Antibody Recognition of a Helical Site on a Small Auxin Up Regulated Protein

The helical site on this small auxin up regulated protein from Petrosaviidae posed a problem of mixed chemistry. Nonpolar side chains lay beside acids and bases, so an antibody Fv had to cover an oily surface while accommodating charges of both signs. Binding was never measured, and all structures and outcomes here were computed.

Target: MGSRRGPSCKFESSETPKGYVPVLVVAGERSERFMLRVELFKHPFIVALLQRAAEEFGFQQRGVIRLPCDVEEFRRALLELS

Starting Fv: VH: QVQLQESGPGLVKPSETLSLTCTVSGGSISSVNSVWGWIRQPPGKGLEWIGSIWFRVLTLYNPSLKSRVTISVDTSKNQFSLKMNSMTAADTAVYYCARGEFTKNRGGGEYGIAPIDYWGQGTLVTVSS VL: QSALTQPPSVSGAPGQRVAISCTGSSANLKSDDDFHWYQQLPRTAPKLLIYGNPQRPSGVPDRFSGSQSGTSASLVITGLQPEDEADYFCQSAPLNPLGLVFGTGTKVTVL

Co-folded model of the target and the binder:
């Protein structure tokens, strides 16, 4: 994975808590970053989004993992999964 | 207890669109851990998964039917629906709506492929001139 | 068509043991995937019988049991009863393509 970037931030910063993986949830022009517990990557909902991501964004990804999902619906789902 | 009831026409003419609705009671269609799906069974034959909607946001379809199937949710009515275009005699079947549940934590099995734990009674759809 | 193969029929006398196999290709199954089993009595909707192989829902007799080895699963009925005459379907949710796959179905006949 590559380093994270903010608009005005310098290089990289360690924003990822131990046991979490950053993802970028993307729908159209809207996107938002979320931190997922690593165990959630085996959850069927997340597995399905990863397969959609491969279909939509290709298998070769650099940087943060992208998930195709409406941002507000993903936020709601993540709160229930947590 | 969750209960599922299919509603819609029992007879559809060839080339027309089937529209079925599943009404859910005793539970919320908005649950993040639930999968809502449609399954059909031609008379005297086996079960065929048509498609499902996960967490209200992710639809998955049987690849053999994908081009003519749409599943949608109406959370205000606690319902989900099936539309299937271009019906033919081969589509004559009993249509079931169904619920499954993800994330059954069972000892070391924190992930599981959700079982279908509730089935509707089924509705026969006949495609005939 | 289903990718999970079951025998079309099995039979046994009351009190006997019958077994129903459920076999898929590696593209459809992984060794750690769960299998589920459904019983369909005549003219009724299917009913969950075994989940997460080998778990039983409340109300399912312990003479029904499931097992799994590799990409194959088996449903065993011991002490076969006349009311067990039904169709039995296995089911998995393969990851490629992601979805739900039913077995071809097995009719159990009680002699």
């Amino acid at each position: 994975m590559g380093s994270r970037r903010g608009p005005s931030c310098k290089f990289e910063s360690s924003e990822t808590p131990k046991g979490y993986v950053p993802v970028l949830v993307v729908a159209g022009e809207r996107s938002e970053r979320f931190m997922l517990r690593v165990e959630l990557f085996k959850h069927p909902f997340i597995v399905a989004l990863l397969q959609r991501a491969a279909e939509e964004f290709g298998f070769q990804q650099r940087g943060v993992i992208r998930l195709p999902c409406d941002v507000e619906e993903f936020r709601r789902a993540l709160l229930e999964l947590s | 207890q969750v209960q599922l009831q299919e509603s819609g026409p029992g007879l559809v003419k060839p080339s027309e669109t089937l529209s079925l609705t599943c009404t859910v009671s005793g539970g919320s269609i908005s649950s993040v851990n639930s999968v809502w799906g449609w399954i059909r069974q031609p008379p005297g034959k086996g079960l065929e998964w048509i498609g499902s909607i996960w967490f209200r946001v992710l639809t998955l379809y049987n690849p053999s039917l994908k081009s003519r199937v749409t599943i949608s949710v109406d959370t205000s009515k606690n319902q989900f629906s099936l539309k299937m275009n271009s019906m033919t005699a081969a589509d004559t079947a009993v249509y079931y709506c169904a619920r499954g549940e993800f994330t059954k934590n069972r000892g070391g099995g924190e992930y599981g492929i959700a079982p279908i734990d509730y089935w509707g009674q089924g509705t026969l759809v006949t495609v005939s001139s | 068509q289903s990718a999970l193969t079951q025998p079309p029929s099995v039979s046994g006398a009351p009190g006997q043991r019958v077994a129903i196999s459920c076999t898929g290709s590696s593209a459809n199954l992984k060794s750690d995937d769960d299998f589920h089993w459904y019983q369909q009595l005549p003219r009724t909707a299917p009913k969950l019988l075994i989940y997460g192989n080998p778990q039983r829902p409340s109300g399912v007799p312990d003479r029904f049991s499931g097992s799994q080895s590799g990409t194959s699963a088996s449903l065993v009925i011991t002490g076969l009863q006349p009311e067990d005459e039904a169709d039995y379907f296995c089911q998995s949710a393969p990851l490629n393509p992601l979805g739900l796959v039913f077995g071809t179905g097995t009719k159990v006949t009680v002699l």

Residues are numbered sequentially along each chain, not by an antibody convention. The starting Fv was the first lead.

Round 1. The heavy-chain mutations were W to L at position 54, F to S at 55 and L to I at 58. All three original residues touched target F45; W54 also met target P44 and A48, and L58 met A48, L49 and R52. Introducing them was predicted to leave binding intact, and the lead stayed unchanged. Each replacement still reached F45, and a new salt bridge from heavy-chain E110 to target K42 may have offset the reduced packing.

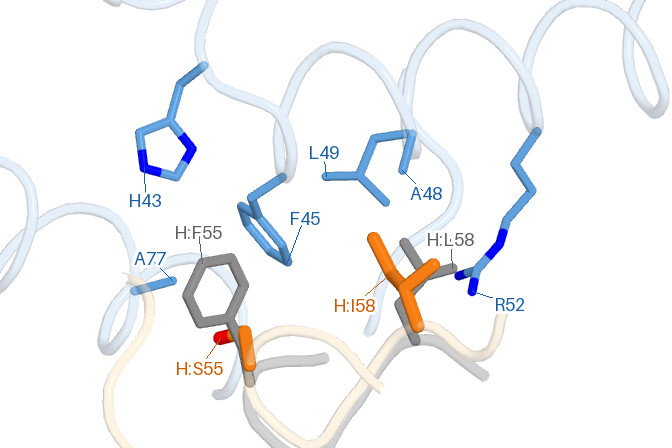
Heavy-chain L to I at 58 and F to S at 55 near target F45, A48 and L49, with old side chains gray, new ones orange and target residues blue. Each close-up shows one of several predicted models, with close polar atoms joined by dashes; the description keeps to bonds found in a majority of the models.

Round 2. The heavy chain took V to N at position 32, R to Q at 56 and L to Y at 58. V32 lay against target A77, E80 and L81, R56 formed a salt bridge with target E73, and L58 covered F45 and its neighbors. The predicted effect was strongly unfavorable. No reliable complex emerged, although losing both a charge pair and a nonpolar contact was a plausible cause.

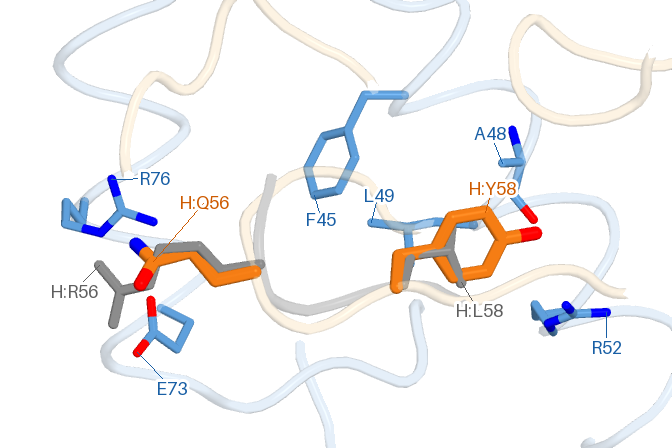
Heavy-chain L to Y at 58 and R to Q at 56, overlaid on the earlier pose near target F45, R52 and E73.

Round 3. Heavy-chain S to E at position 30 and S to I at 31 replaced serines that grazed target E80, while R to D at 56 replaced the partner of target E73. The set was a large predicted loss for binding. The Fv could not be placed confidently; the new acids may have been repelled by those glutamates.

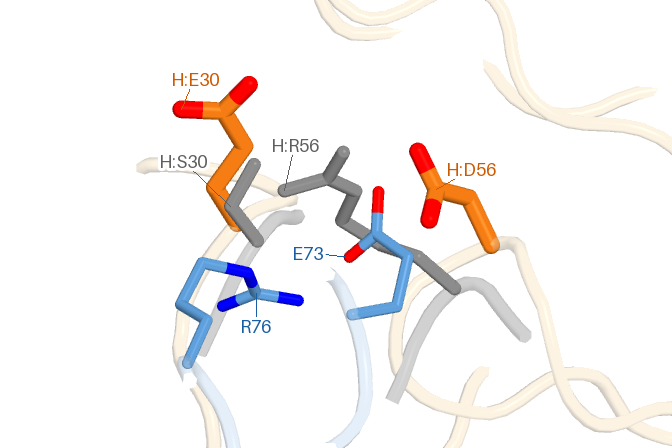
Heavy-chain R to D at 56 and S to E at 30, overlaid on the earlier pose near target E73 and R76.

Round 4. Heavy-chain R to D at position 56 recurred with F to W at 102 and Y to W at 111. R56 paired with target E73, F102 touched P44, and Y111 touched K42 and H43. The variant was predicted to bind far more loosely than the current lead, and its pose was uncertain. Three such rounds shared the loss of R56, implicating it without isolating it.

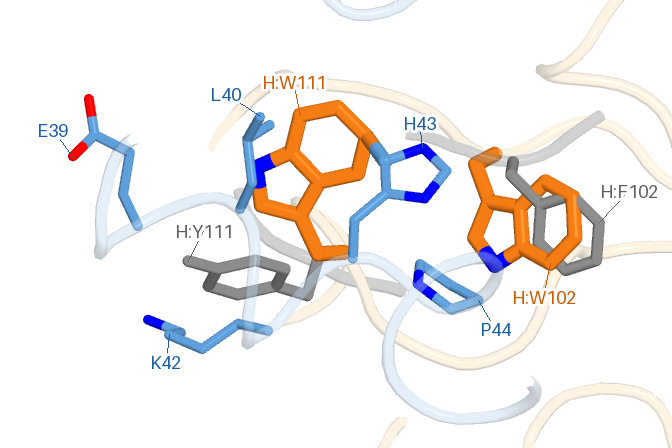
Heavy-chain Y to W at 111 and F to W at 102 near target K42, H43 and P44.

Round 5. Heavy-chain V to A at position 32 and F to R at 102 accompanied light-chain L to P at 98. The original residues covered, respectively, target A77, E80 and L81; P44; and A48. With these mutations, modelled binding weakened sharply. No dependable pose remained, perhaps because three nonpolar contacts were disturbed together.

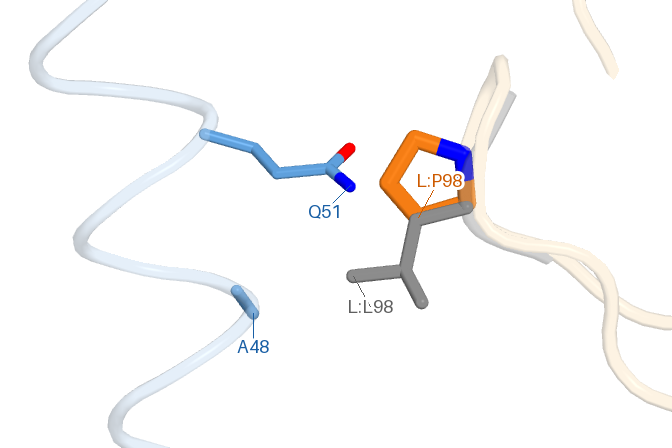
Light-chain L to P at 98, overlaid on the earlier pose near target A48 and Q51.

Round 6. The light chain took D to S at position 33 and P to L at 97, where neither residue had touched the target consistently. The pair made predicted binding stronger and was carried forward. L97 reached target P44, and heavy-chain R56 added packing against target E73, while light-chain S33 made no lasting contact. Extra nonpolar coverage was a likely contributor.

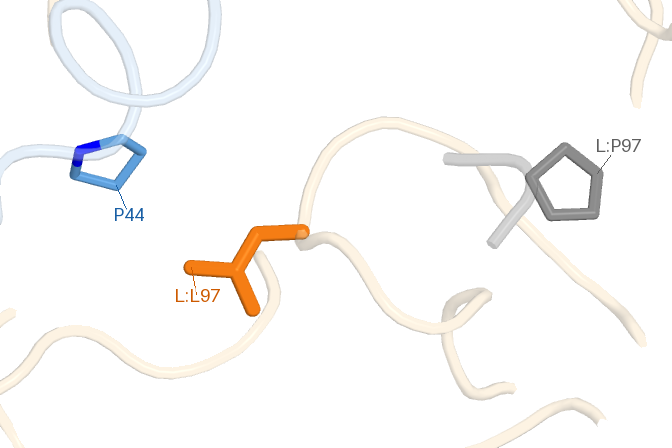
Light-chain P to L at 97 near target P44, with the old binder overlaid on the new pose.

Round 7. Heavy-chain N to D at position 105 and light-chain P to G at 94 altered two residues without stable target contacts. Introducing them was predicted to lower binding. Neither replacement engaged the target, so the contacts did not explain the result.

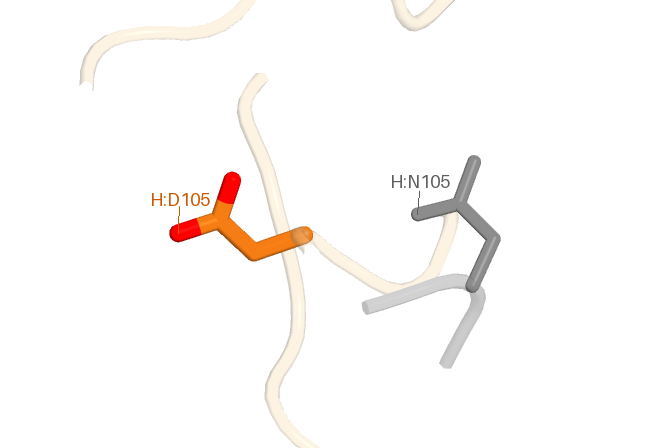
Heavy-chain N to D at 105, with the old binder overlaid on the new pose and no target residue close enough to draw.

Round 8. The heavy-chain mutations were V to S at position 57, L to W at 60 and F to Y at 102. V57 touched target F45, C69 and E73, L60 brushed R52, and F102 rested on P44. The computed effect was favorable, and this variant became the current lead. S57 hydrogen-bonded to E73, Y102 kept P44, and W60 covered A48 and R52, while heavy-chain L58 released A48. A hydroxyl beside the acid and a broader ring over the helix may both have helped.

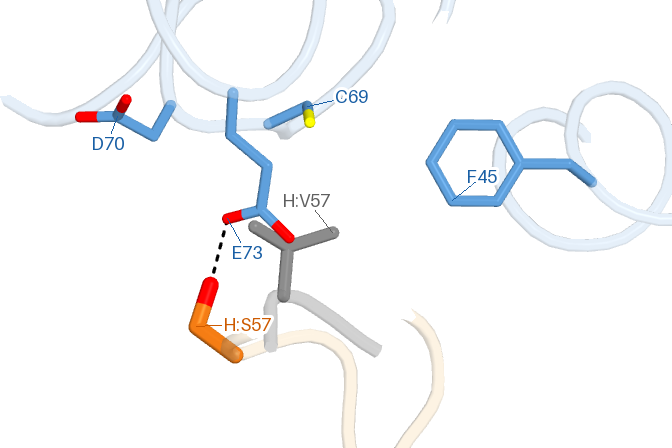
Heavy-chain V to S at 57 near target F45, C69, D70 and E73.

Round 9. Heavy-chain S to Y at position 30 and F to D at 55 came with light-chain L to I at 98. S30 skimmed target E80, F55 lay against F45, E73, R76 and A77, and L98 met A48 and Q51. The combination was a large predicted loss. Y30 reached target R76, and I98 preserved the leucine's contacts. D55 formed a salt bridge with R76 but sat near E73, so repulsion and lost packing may have outweighed the new pair.

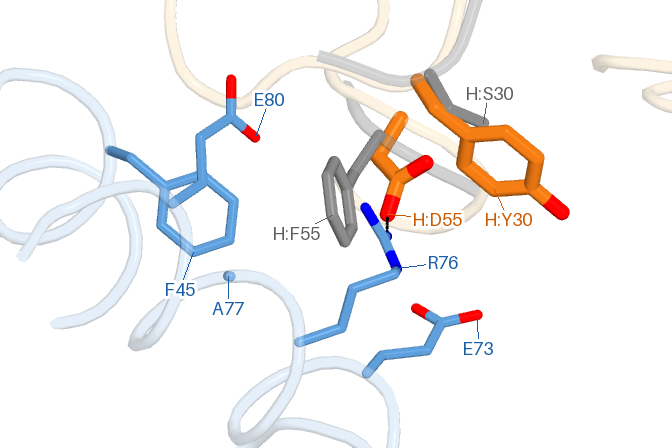
Heavy-chain F to D at 55 and S to Y at 30 near target F45, E73 and R76.

Round 10. The heavy chain took N to E at position 33, T to M at 59 and Y to G at 102. N33 hydrogen-bonded to target H43, the T59 backbone bonded to R52, and Y102 covered P44. Predicted binding was far looser than the current lead's. Without a credible pose the cause stayed uncertain, though glycine offered no ring to cover the proline.

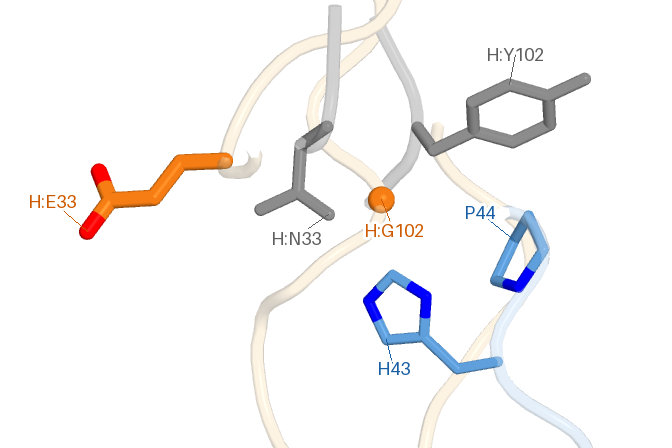
Heavy-chain N to E at 33 and Y to G at 102 near target H43 and P44.

Round 11. Heavy-chain Y to W at position 111 joined light-chain P to N at 54 and L to F at 98. Y111 touched target H43 and P44, L98 touched A48 and Q51, and light-chain P54 had no regular partner. With these mutations, predicted binding improved, and all three were kept. W111 retained its contacts and N54 gained none, while F98 spread across target P44, V47, A48 and Q51, a plausible source of the gain. Heavy-chain S31 also bonded to target E80, and heavy-chain W54 left A48.

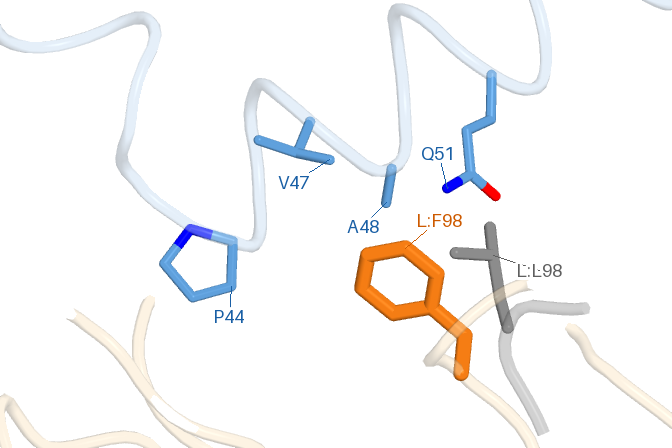
Light-chain L to F at 98 near target P44, V47, A48 and Q51.

Round 12. Heavy-chain S to H at position 31 and W to M at 54 replaced a hydrogen-bond partner of target E80 and a ring against P44 and F45. The pair made predicted binding essentially no different and was not retained. H31 only grazed E80, and M54 kept F45 alone. As in round 1, a smaller nonpolar residue appeared sufficient at heavy-chain position 54.

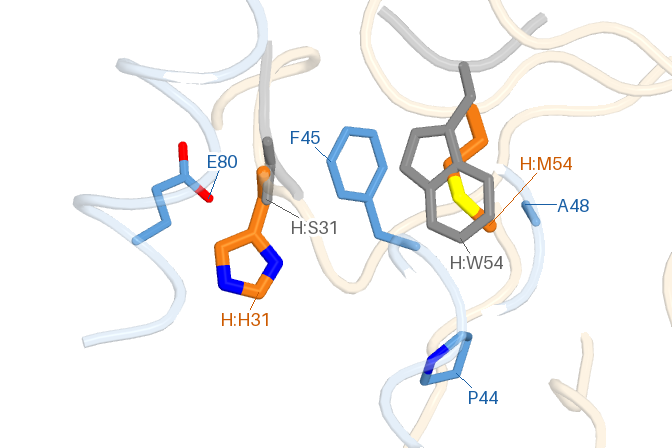
Heavy-chain W to M at 54 and S to H at 31 near target P44, F45 and E80.

Round 13. The heavy-chain mutations were V to L at position 32 and T to Q at 59. V32 touched target F45, A77, E80 and L81, and the two backbones bonded to E80 and R52, respectively. Introducing the pair was predicted to lower binding greatly. Those contacts survived and L32 added target H43, but hydrogen bonds from heavy-chain S31 to E80 and from the R56 backbone to target E73 disappeared. The longer leucine may have displaced neighboring loops.

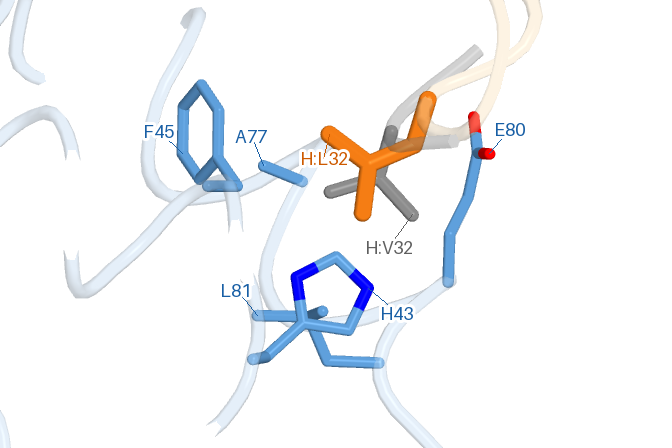
Heavy-chain V to L at 32 near target H43, F45, A77, E80 and L81.

Round 14. Heavy-chain L to F at position 58 and Y to F at 102 accompanied light-chain F to Y at 98. L58 met target F45, L49 and R52, Y102 met P44, and F98 spanned P44, V47, A48 and Q51. The modelled effect was strongly unfavorable. F58 added A48 and F102 kept P44, while Y98 bonded to target E55 but left P44 and V47. Heavy-chain F55 and R56 also lost contacts with target E73, suggesting that the added bulk shifted the fit.

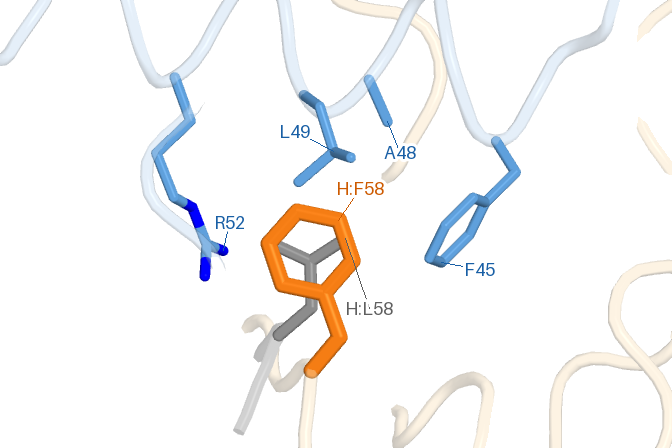
Heavy-chain L to F at 58 near target F45, A48, L49 and R52.

Round 15. Heavy-chain S to N at position 30 and W to Y at 54 came with light-chain F to V at 98. S30 brushed target E80, W54 covered P44 and F45, and F98 lay along the helix from P44 to Q51. The set was a predicted loss for binding. N30 still brushed E80, and Y54 gained target A48 and a hydrogen bond to the F45 backbone. V98 lost sustained contact, probably being too short.

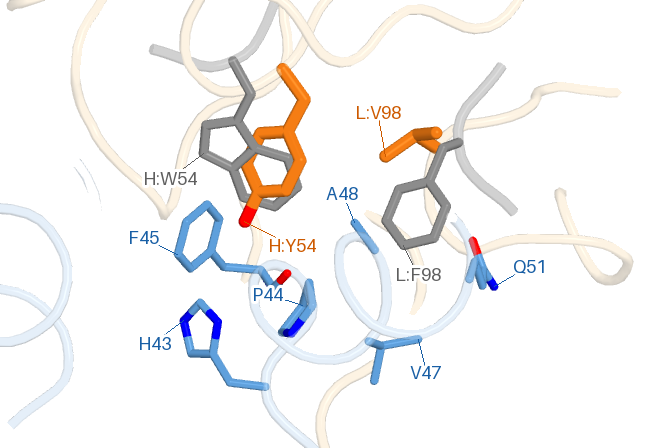
Heavy-chain W to Y at 54 and light-chain F to V at 98 near target P44, F45, V47 and A48.

Round 16. Heavy-chain W to Q at position 60 joined light-chain N to L at 96 and F to I at 98. W60 covered target A48, the N96 backbone bonded to Q51, and F98 spanned P44 to Q51. The variant was expected to bind far more loosely than the current lead. Q60 only skimmed target R52, L96 lost the hydrogen bond, and I98 kept Q51 alone. Removing two rings likely left the helix poorly covered.

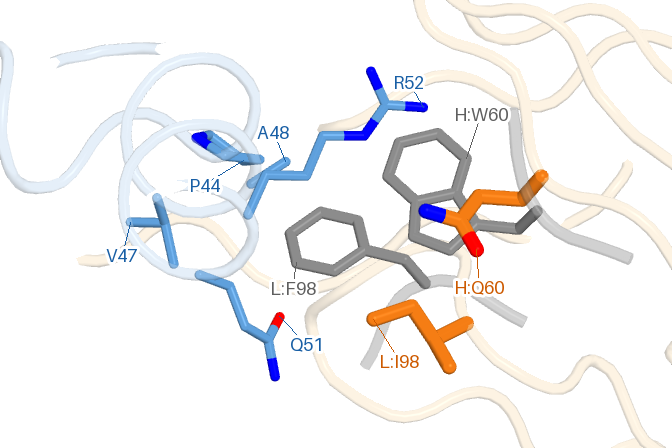
Light-chain F to I at 98 and heavy-chain W to Q at 60 near target V47, A48, Q51 and R52.

Round 17. The heavy chain took F to G at position 55, Y to F at 102 and N to D at 105. F55 touched target F45, E73 and A77, Y102 touched P44, and N105 had no consistent partner. With these mutations, predicted binding weakened sharply. F102 kept P44 and D105 stayed unengaged, but G55 scarcely reached E73, and heavy-chain R56 lost its salt bridge there. Serine had been tolerated at 55 in round 1, so glycine's flexibility or the accompanying mutations may have mattered more than the missing ring.

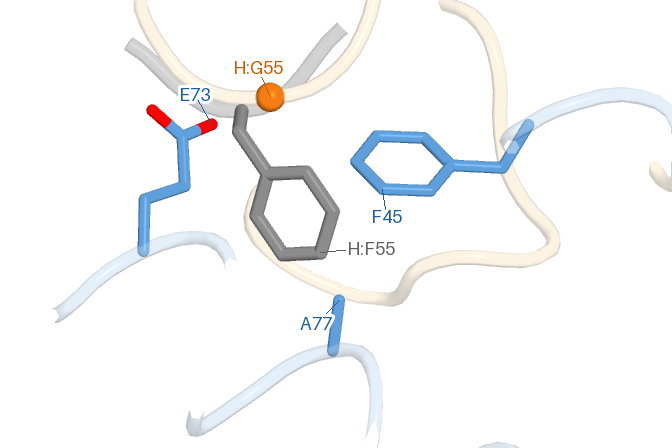
Heavy-chain F to G at 55 near target F45, E73 and A77.

The best design was the round 11 lead, which combined the mutations of rounds 6, 8 and 11. It had a confidently modelled interface and was predicted to bind far better than the starting Fv.

Final Fv: VH: QVQLQESGPGLVKPSETLSLTCTVSGGSISSVNSVWGWIRQPPGKGLEWIGSIWFRSLTWYNPSLKSRVTISVDTSKNQFSLKMNSMTAADTAVYYCARGEYTKNRGGGEWGIAPIDYWGQGTLVTVSS VL: QSALTQPPSVSGAPGQRVAISCTGSSANLKSDSDFHWYQQLPRTAPKLLIYGNNQRPSGVPDRFSGSQSGTSASLVITGLQPEDEADYFCQSAPLNLFGLVFGTGTKVTVL

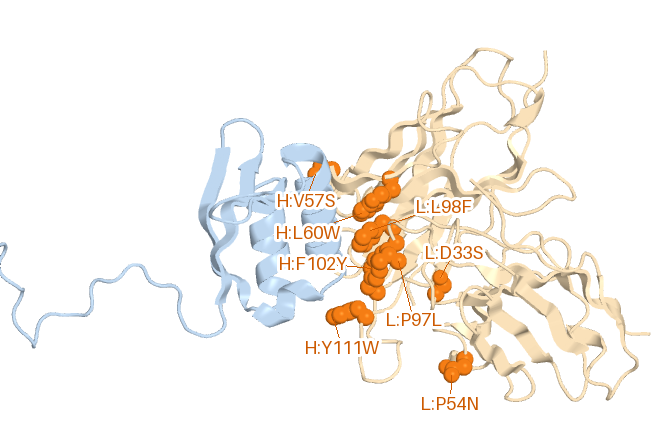
The final complex, with the target pale blue, the Fv pale orange and side chains differing from the start as orange spheres.

The predictions favored broad nonpolar coverage of the target helix from P44 to R52, with rings at light-chain 98 and heavy-chain 60, 102 and 111. Around target F45, they favored compact heavy-chain V32 and L58 beside F55, while heavy-chain 54 accepted leucine or methionine. At the polar margin, they favored heavy-chain R56 paired with target D70 and E73, and a small hydroxyl residue at heavy-chain 57. Hydrogen bonds from heavy-chain N33 to target H43, and from the binder's backbone to target Q51, R52 and E80, completed the fit.

Because mutations came in groups, these preferences remained inferences. The predictions disfavored acids facing target E73, removal of heavy-chain R56, larger residues at heavy-chain 32, rings at heavy-chain 58, glycine at heavy-chain 55 or 102, and smaller or more polar replacements for light-chain F98.